Student: The target is a Lon N-terminal domain-containing protein from Gemmataceae.

Target sequence: MSEDALRNFSGTARLFPLPNLVLFPHVVQGLHVFEPRYRQMTADALAGDGLIALVLLRADGDEAAARPALEPVACLGRIVWHERLADGRYNLRLQGLSRASIVAELETGRPYRTARVQLVPDAAPADLAALARLRRDLAAVVLPRFGDDSPARQQLQELFDGDRPLGQVCDILSYALPLPVELKQSLLAEPHADRRAAAIADTLRVSAARADRPFPPPFSSN

Starting minibinder: MIEKILKEMFEMERNGKDKEEYKEVKKKLIEILEKFEKEVKDNKEELEKVKILKLHGSIQLEFFE

Predicted structure:
Amino acid sequence: MSEDALRNFSGTARLFPLPNLVLFPHVVQGLHVFEPRYRQMTADALAGDGLIALVLLRADGDEAAARPALEPVACLGRIVWHERLADGRYNLRLQGLSRASIVAELETGRPYRTARVQLVPDAAPADLAALARLRRDLAAVVLPRFGDDSPARQQLQELFDGDRPLGQVCDILSYALPLPVELKQSLLAEPHADRRAAAIADTLRVSAARADRPFPPPFSSN
Amino acid sequence: MIEKILKEMFEMERNGKDKEEYKEVKKKLIEILEKFEKEVKDNKEELEKVKILKLHGSIQLEFFE
């Protein structure tokens, strides 16, 4: 599945910079592509390897610049569905495959940015008992934020009780929870699953201690 | 089918959706995902995709107030 998409990855990725969206491995994000440069990018991806890297624009950069500054870690994704509209625009579903560190931007003559990237595998300590403790600790912080009869709570319980590695659980949570975009980017940039789990848990503990809201204000991550 | 509903939600998100309208479309999506979950229960790959989509939608509904 996702391993097949990366089997012969060239090391070069088309960059799709966006100002307020962070993709994670395993999840699917819908995108609407209307700008001519990104329509060309989509056409090139579909004719080739089907891959696009979603990358967050840096908050401290000038978003109006010709080439705005990018966060150094992107998420490489695969186009798993597309629809070309009559006017040449696209609707896409992009499935996240891997963290990708931007090594160097390349000049390709295309109207969109391209970079050499290094895929960053998920990492976890070998200590299975420590991973199990982190999973329980994370569940103990996440689950109480939802009401006893909440469908979300039941689904989260199933996620924590399932057989996904901790890193995948964290990536799904990082995507699905209404976290600030800055926190989502820091979670994407962190390859160590135990550190991601701790950061999510610490954020939720701090939020609970300082306010009655279940998370940081939802509009920061909407 | 699922793609059509996800497309509708994507269009609503892009166009500055009415809160109540978006909430109702999201509830409809979750209902469709629950039915599709039963249809794909023996296909582990598809089942996992459906579960992630359902989880995201359920969390959004709980905190989209």

Tutor: All structures and binding effects here come from computation, not measurement.

Student: Is the mutant with binder substitutions L6I and F10I predicted to bind more strongly than the starting design?

Tutor: No, about equally. I6 still touches target R93 but loses the hydrogen bond to its backbone and adds W81, while position 10 moves from target H32 to N91. These trades may cancel. The starting design remains our reference.

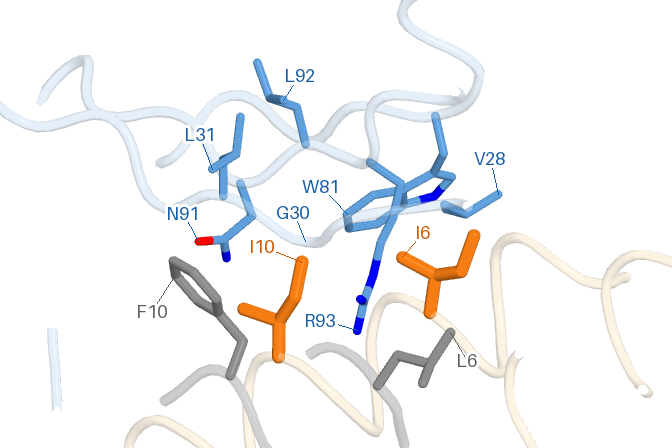
L6I and F10I near target W81, N91 and R93, with old side chains gray, new ones orange and target residues blue. In every panel, a dashed line is a polar contact in that particular model; the description keeps to bonds found in a majority of the models.

Student: After K54F, F63V and F64W, should the binder attach better?

Tutor: No, far less well in the prediction. In the reference, K54 lies against target Q155, F63 meets F146, P214 and F215, and F64 has no stable partner. The mutant has no reliable docked structure, so the cause is unclear.

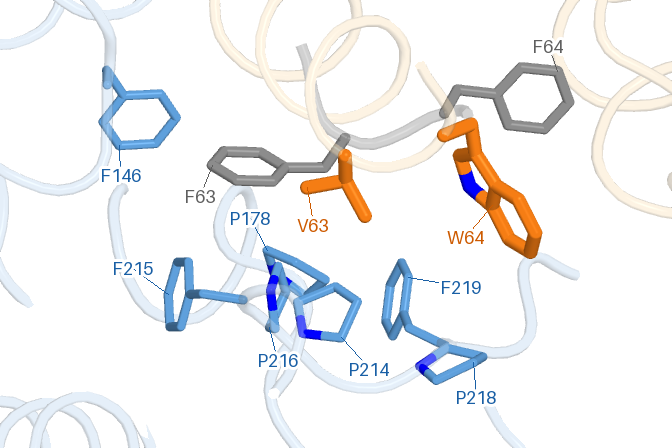
F63V and F64W beside target F146, P214 and F215.

Student: Are L6F and F63L harmful or helpful?

Tutor: Helpful, the prediction says. F6 keeps leucine's contacts with target R93 and adds V28, V80 and W81, a hydrophobic patch that plausibly suits a broad ring. L63 keeps target F146 and trades P214 and F215 for P178. Their contributions cannot be separated, and both enter the reference.

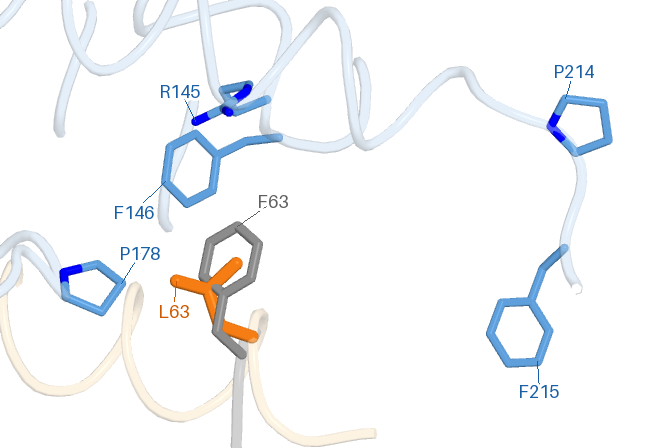
F63L among target F146, P178, P214 and F215.

Student: Do F10Q and E62Y favor or disfavor binding?

Tutor: They favor predicted binding, and both are kept. Q10 gives up the ring's contacts with target G30, L31 and H32, but keeps N91, reaches W81 and hydrogen-bonds to R93. Y62 loses glutamate's hydrogen bond to target S150, resting against it and F146 while retaining the bond to the G147 backbone. Both new side chains combine packing with hydrogen bonding, which may suit these partly polar sites.

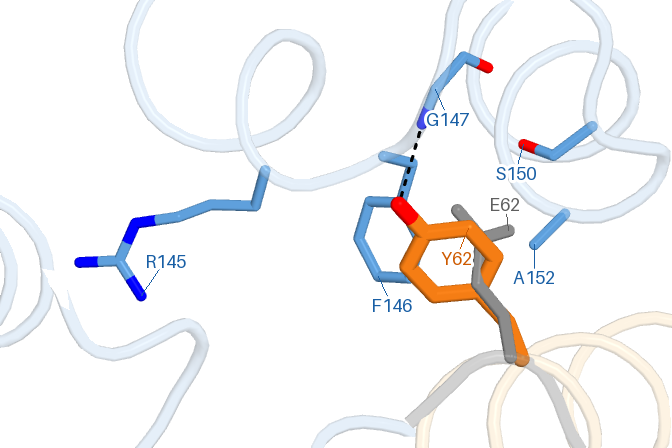
E62Y beside target F146, G147 and S150.

Student: If E3D and L55A were the only differences from the reference, would binding stay the same?

Tutor: No, it is predicted to fall sharply. D3 still touches target W81. But where L55 meets target Q155 and L156, alanine only grazes Q155, and the binder's hydrogen bonds to that residue disappear. Lost hydrophobic bulk is the likelier cause.

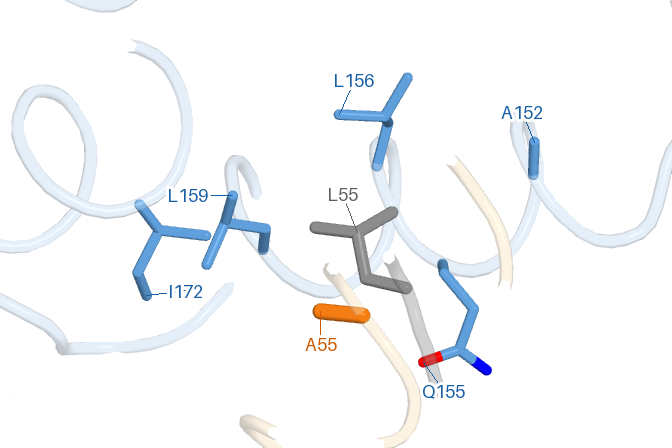
L55A facing target Q155, L156 and L159.

Student: Is the I52N, Y62T mutant a stronger binder?

Tutor: No, it is predicted to be much weaker. I52 nestles against target H26, V27 and I172. Asparagine loses V27, though it hydrogen-bonds to R164 and the H26 backbone. T62 keeps only target F146. The new hydrogen bonds apparently cannot repay what the two positions lose.

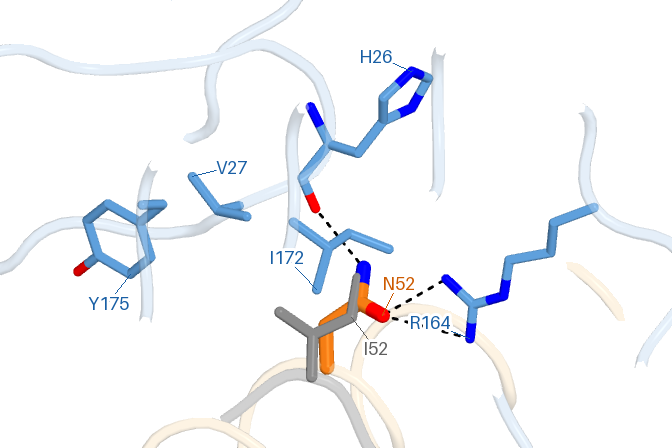
I52N among target H26, V27, R164 and I172.

Student: Does the binder attach better after E48S, L53T and S58F?

Tutor: No, predicted attachment is far poorer. Serine cannot reproduce E48's salt bridge with target R164, nor phenylalanine S58's hydrogen bond to target Q155, while L53 only brushes target V28 to begin with. With no trustworthy placement for the mutant, these remain suspicions.

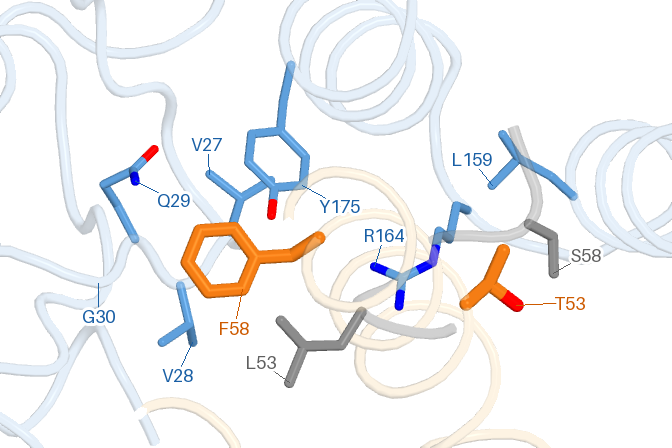
S58F and L53T laid onto the reference pose, near target V28, Q29 and G30.

Student: Do L29I, K49I and S58H harm or help?

Tutor: They help predicted binding, and all are carried forward. Position 29 stays out of contact, and I49 only skims target M1, V28 and Q95. H58 replaces serine's hydrogen bond with broader packing across target P151, A152 and Q155. That is the most visible change, though no mutant isolates it.

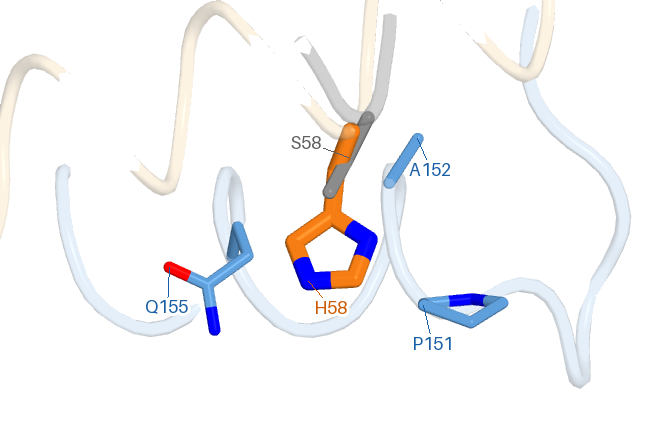
S58H against target P151, A152 and Q155.

Student: Comment on whether H56E and E65Q favor binding.

Tutor: They neither favor nor disfavor it in the prediction, so the reference stands. E56 keeps histidine's contact with target Y175 and loses A176, which seems dispensable here. Position 65 has no lasting partner either way.

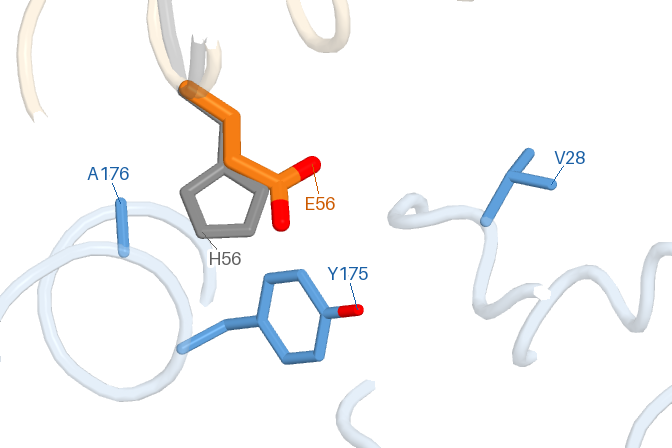
H56E beside target Y175 and A176.

Student: With only E48D and H56F changed, would binding remain the same?

Tutor: No, a large decrease is predicted. Aspartate keeps the charge but may be too short for E48's salt bridge with target R164. Alternatively, phenylalanine may fit poorly where H56 meets target Y175 and A176. No dependable complex emerges to settle it.

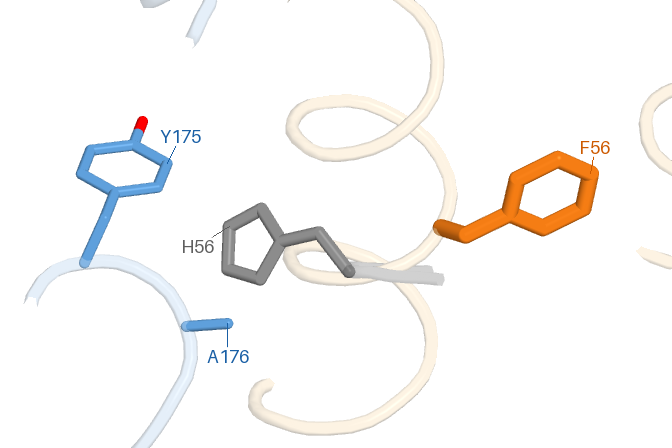
H56F laid onto the reference pose, beside target Y175 and A176.

Student: Is the L55I, H56E mutant stronger than the reference?

Tutor: No, it is predicted to be equivalent. I55 keeps target L159 but loses Q155 and L156, and E56 again holds just Y175. Unlike alanine, isoleucine may retain enough hydrophobic bulk.

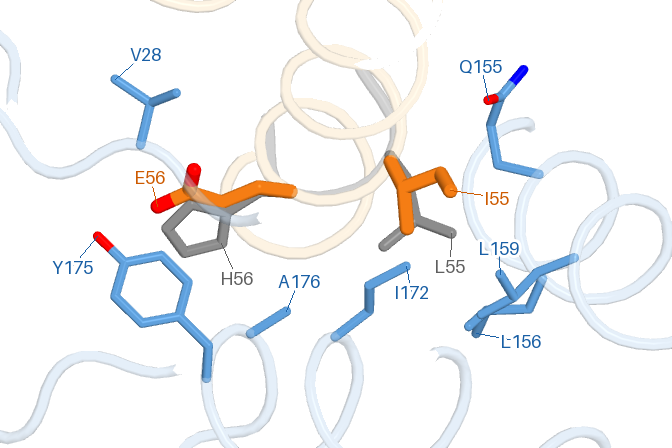
L55I and H56E near target L156, L159 and Y175.

Student: Would attachment improve after H56E and I59V?

Tutor: No, it is modelled as about the same. Both positions let go of target A176, but E56 keeps Y175 and the shorter V59 still reaches F146 and L156, perhaps the partners that matter more.

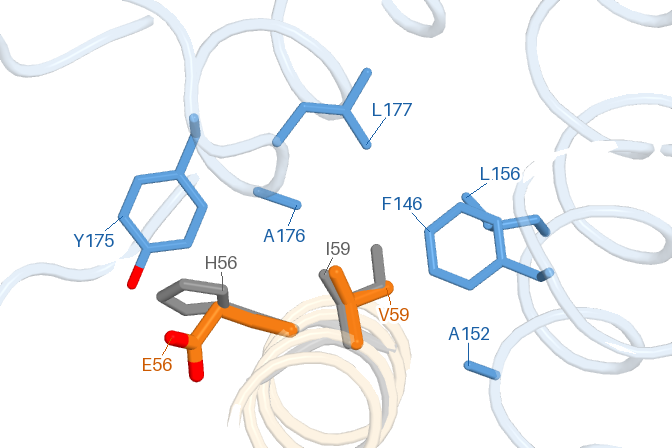
I59V and H56E near target F146, L156, Y175 and A176.

Student: Are E3D, L55I and G57Y harmful or helpful?

Tutor: Neither, by prediction. D3 leans more on target W81, I55 trades Q155 and L156 for I172 while keeping L159, and Y57 scarcely reaches R93. E3D being tolerated here points further toward L55A as the cause of the earlier drop.

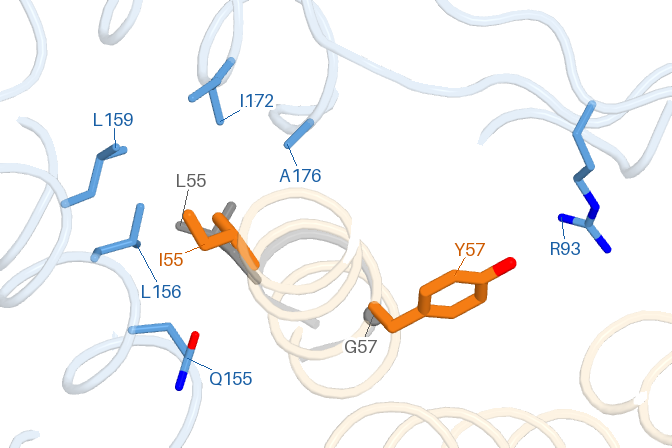
L55I and G57Y near target R93, L159 and I172.

Student: Do K51R and L55M favor binding or work against it?

Tutor: Neither effect is predicted. R51, like lysine, hardly meets target Q155. M55 keeps target Q155 and L159 and swaps L156 for I172, so this site seems to accept several sizeable hydrophobic shapes.

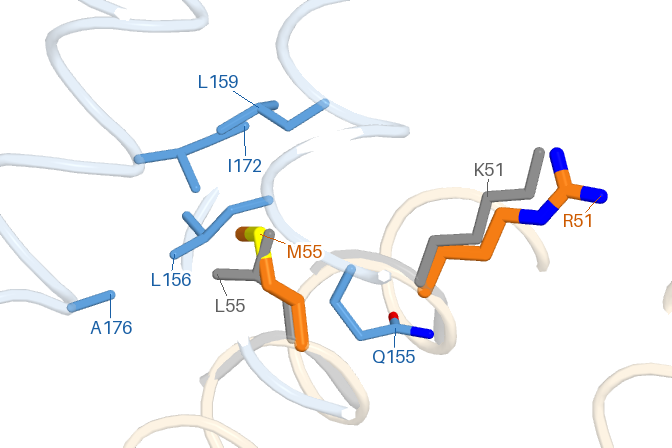
L55M and K51R near target Q155, L159 and I172.

Student: If only I49E and K54A differed, would binding be unchanged?

Tutor: No, it is expected to drop steeply. E49 gains packing with target V28 and a salt bridge to R93, but binder Q10 loses its hydrogen bond to that arginine and its contact with W81, and binder F6 loses V80. A54 also loses most of lysine's contact with target Q155. Competition for R93 may be the trouble, though either substitution could be responsible.

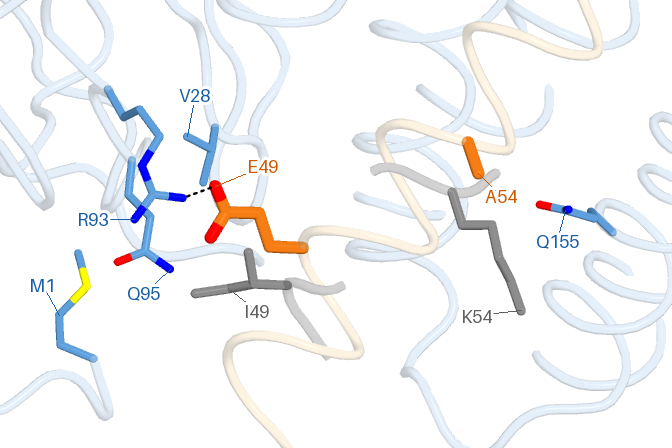
I49E and K54A near target V28, R93 and Q155.

Student: Which design is best overall?

Tutor: The reference carrying L6F, F10Q, L29I, K49I, S58H, E62Y and F63L. It is predicted to bind far better than the start, with a confidently modelled interface.

Final sequence: MIEKIFKEMQEMERNGKDKEEYKEVKKKIIEILEKFEKEVKDNKEELEIVKILKLHGHIQLYLFE

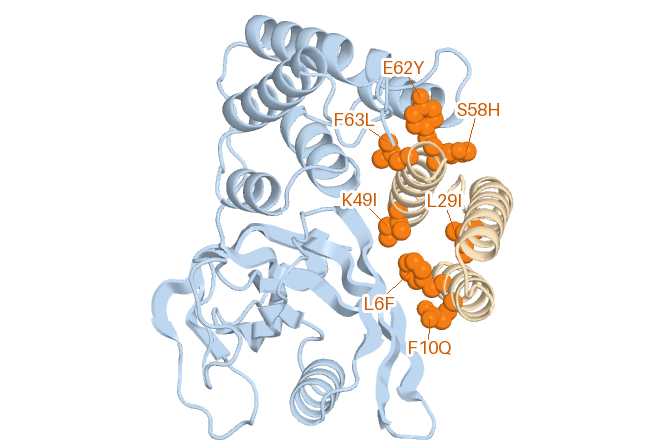
The final complex, with the target pale blue, the binder pale orange and side chains differing from the start as orange spheres.

Student: What does this target want from a binder?

Tutor: On the binder's first helix, the predictions favor an aromatic ring at 6 against target V28, V80 and W81, and a hydrogen-bonding residue at 10 for R93.

On its third helix, they favor hydrophobic side chains at 52, 55, 59 and 63, covering target V27, I172, L156, L159, F146 and P178. Isoleucine or methionine can serve at 55, and valine at 59. Around these, they favor glutamate at 48 for target R164, histidine at 58 over P151 and A152, and tyrosine at 62 by F146 and G147. Position 56 accepts histidine or glutamate.

They argue most clearly against alanine at 55. Although the other poor mutants leave the blame shared, be wary of shortening E48, K54 or Y62, making 52 polar, or placing an acid at 49, where it may disturb the contacts around target R93.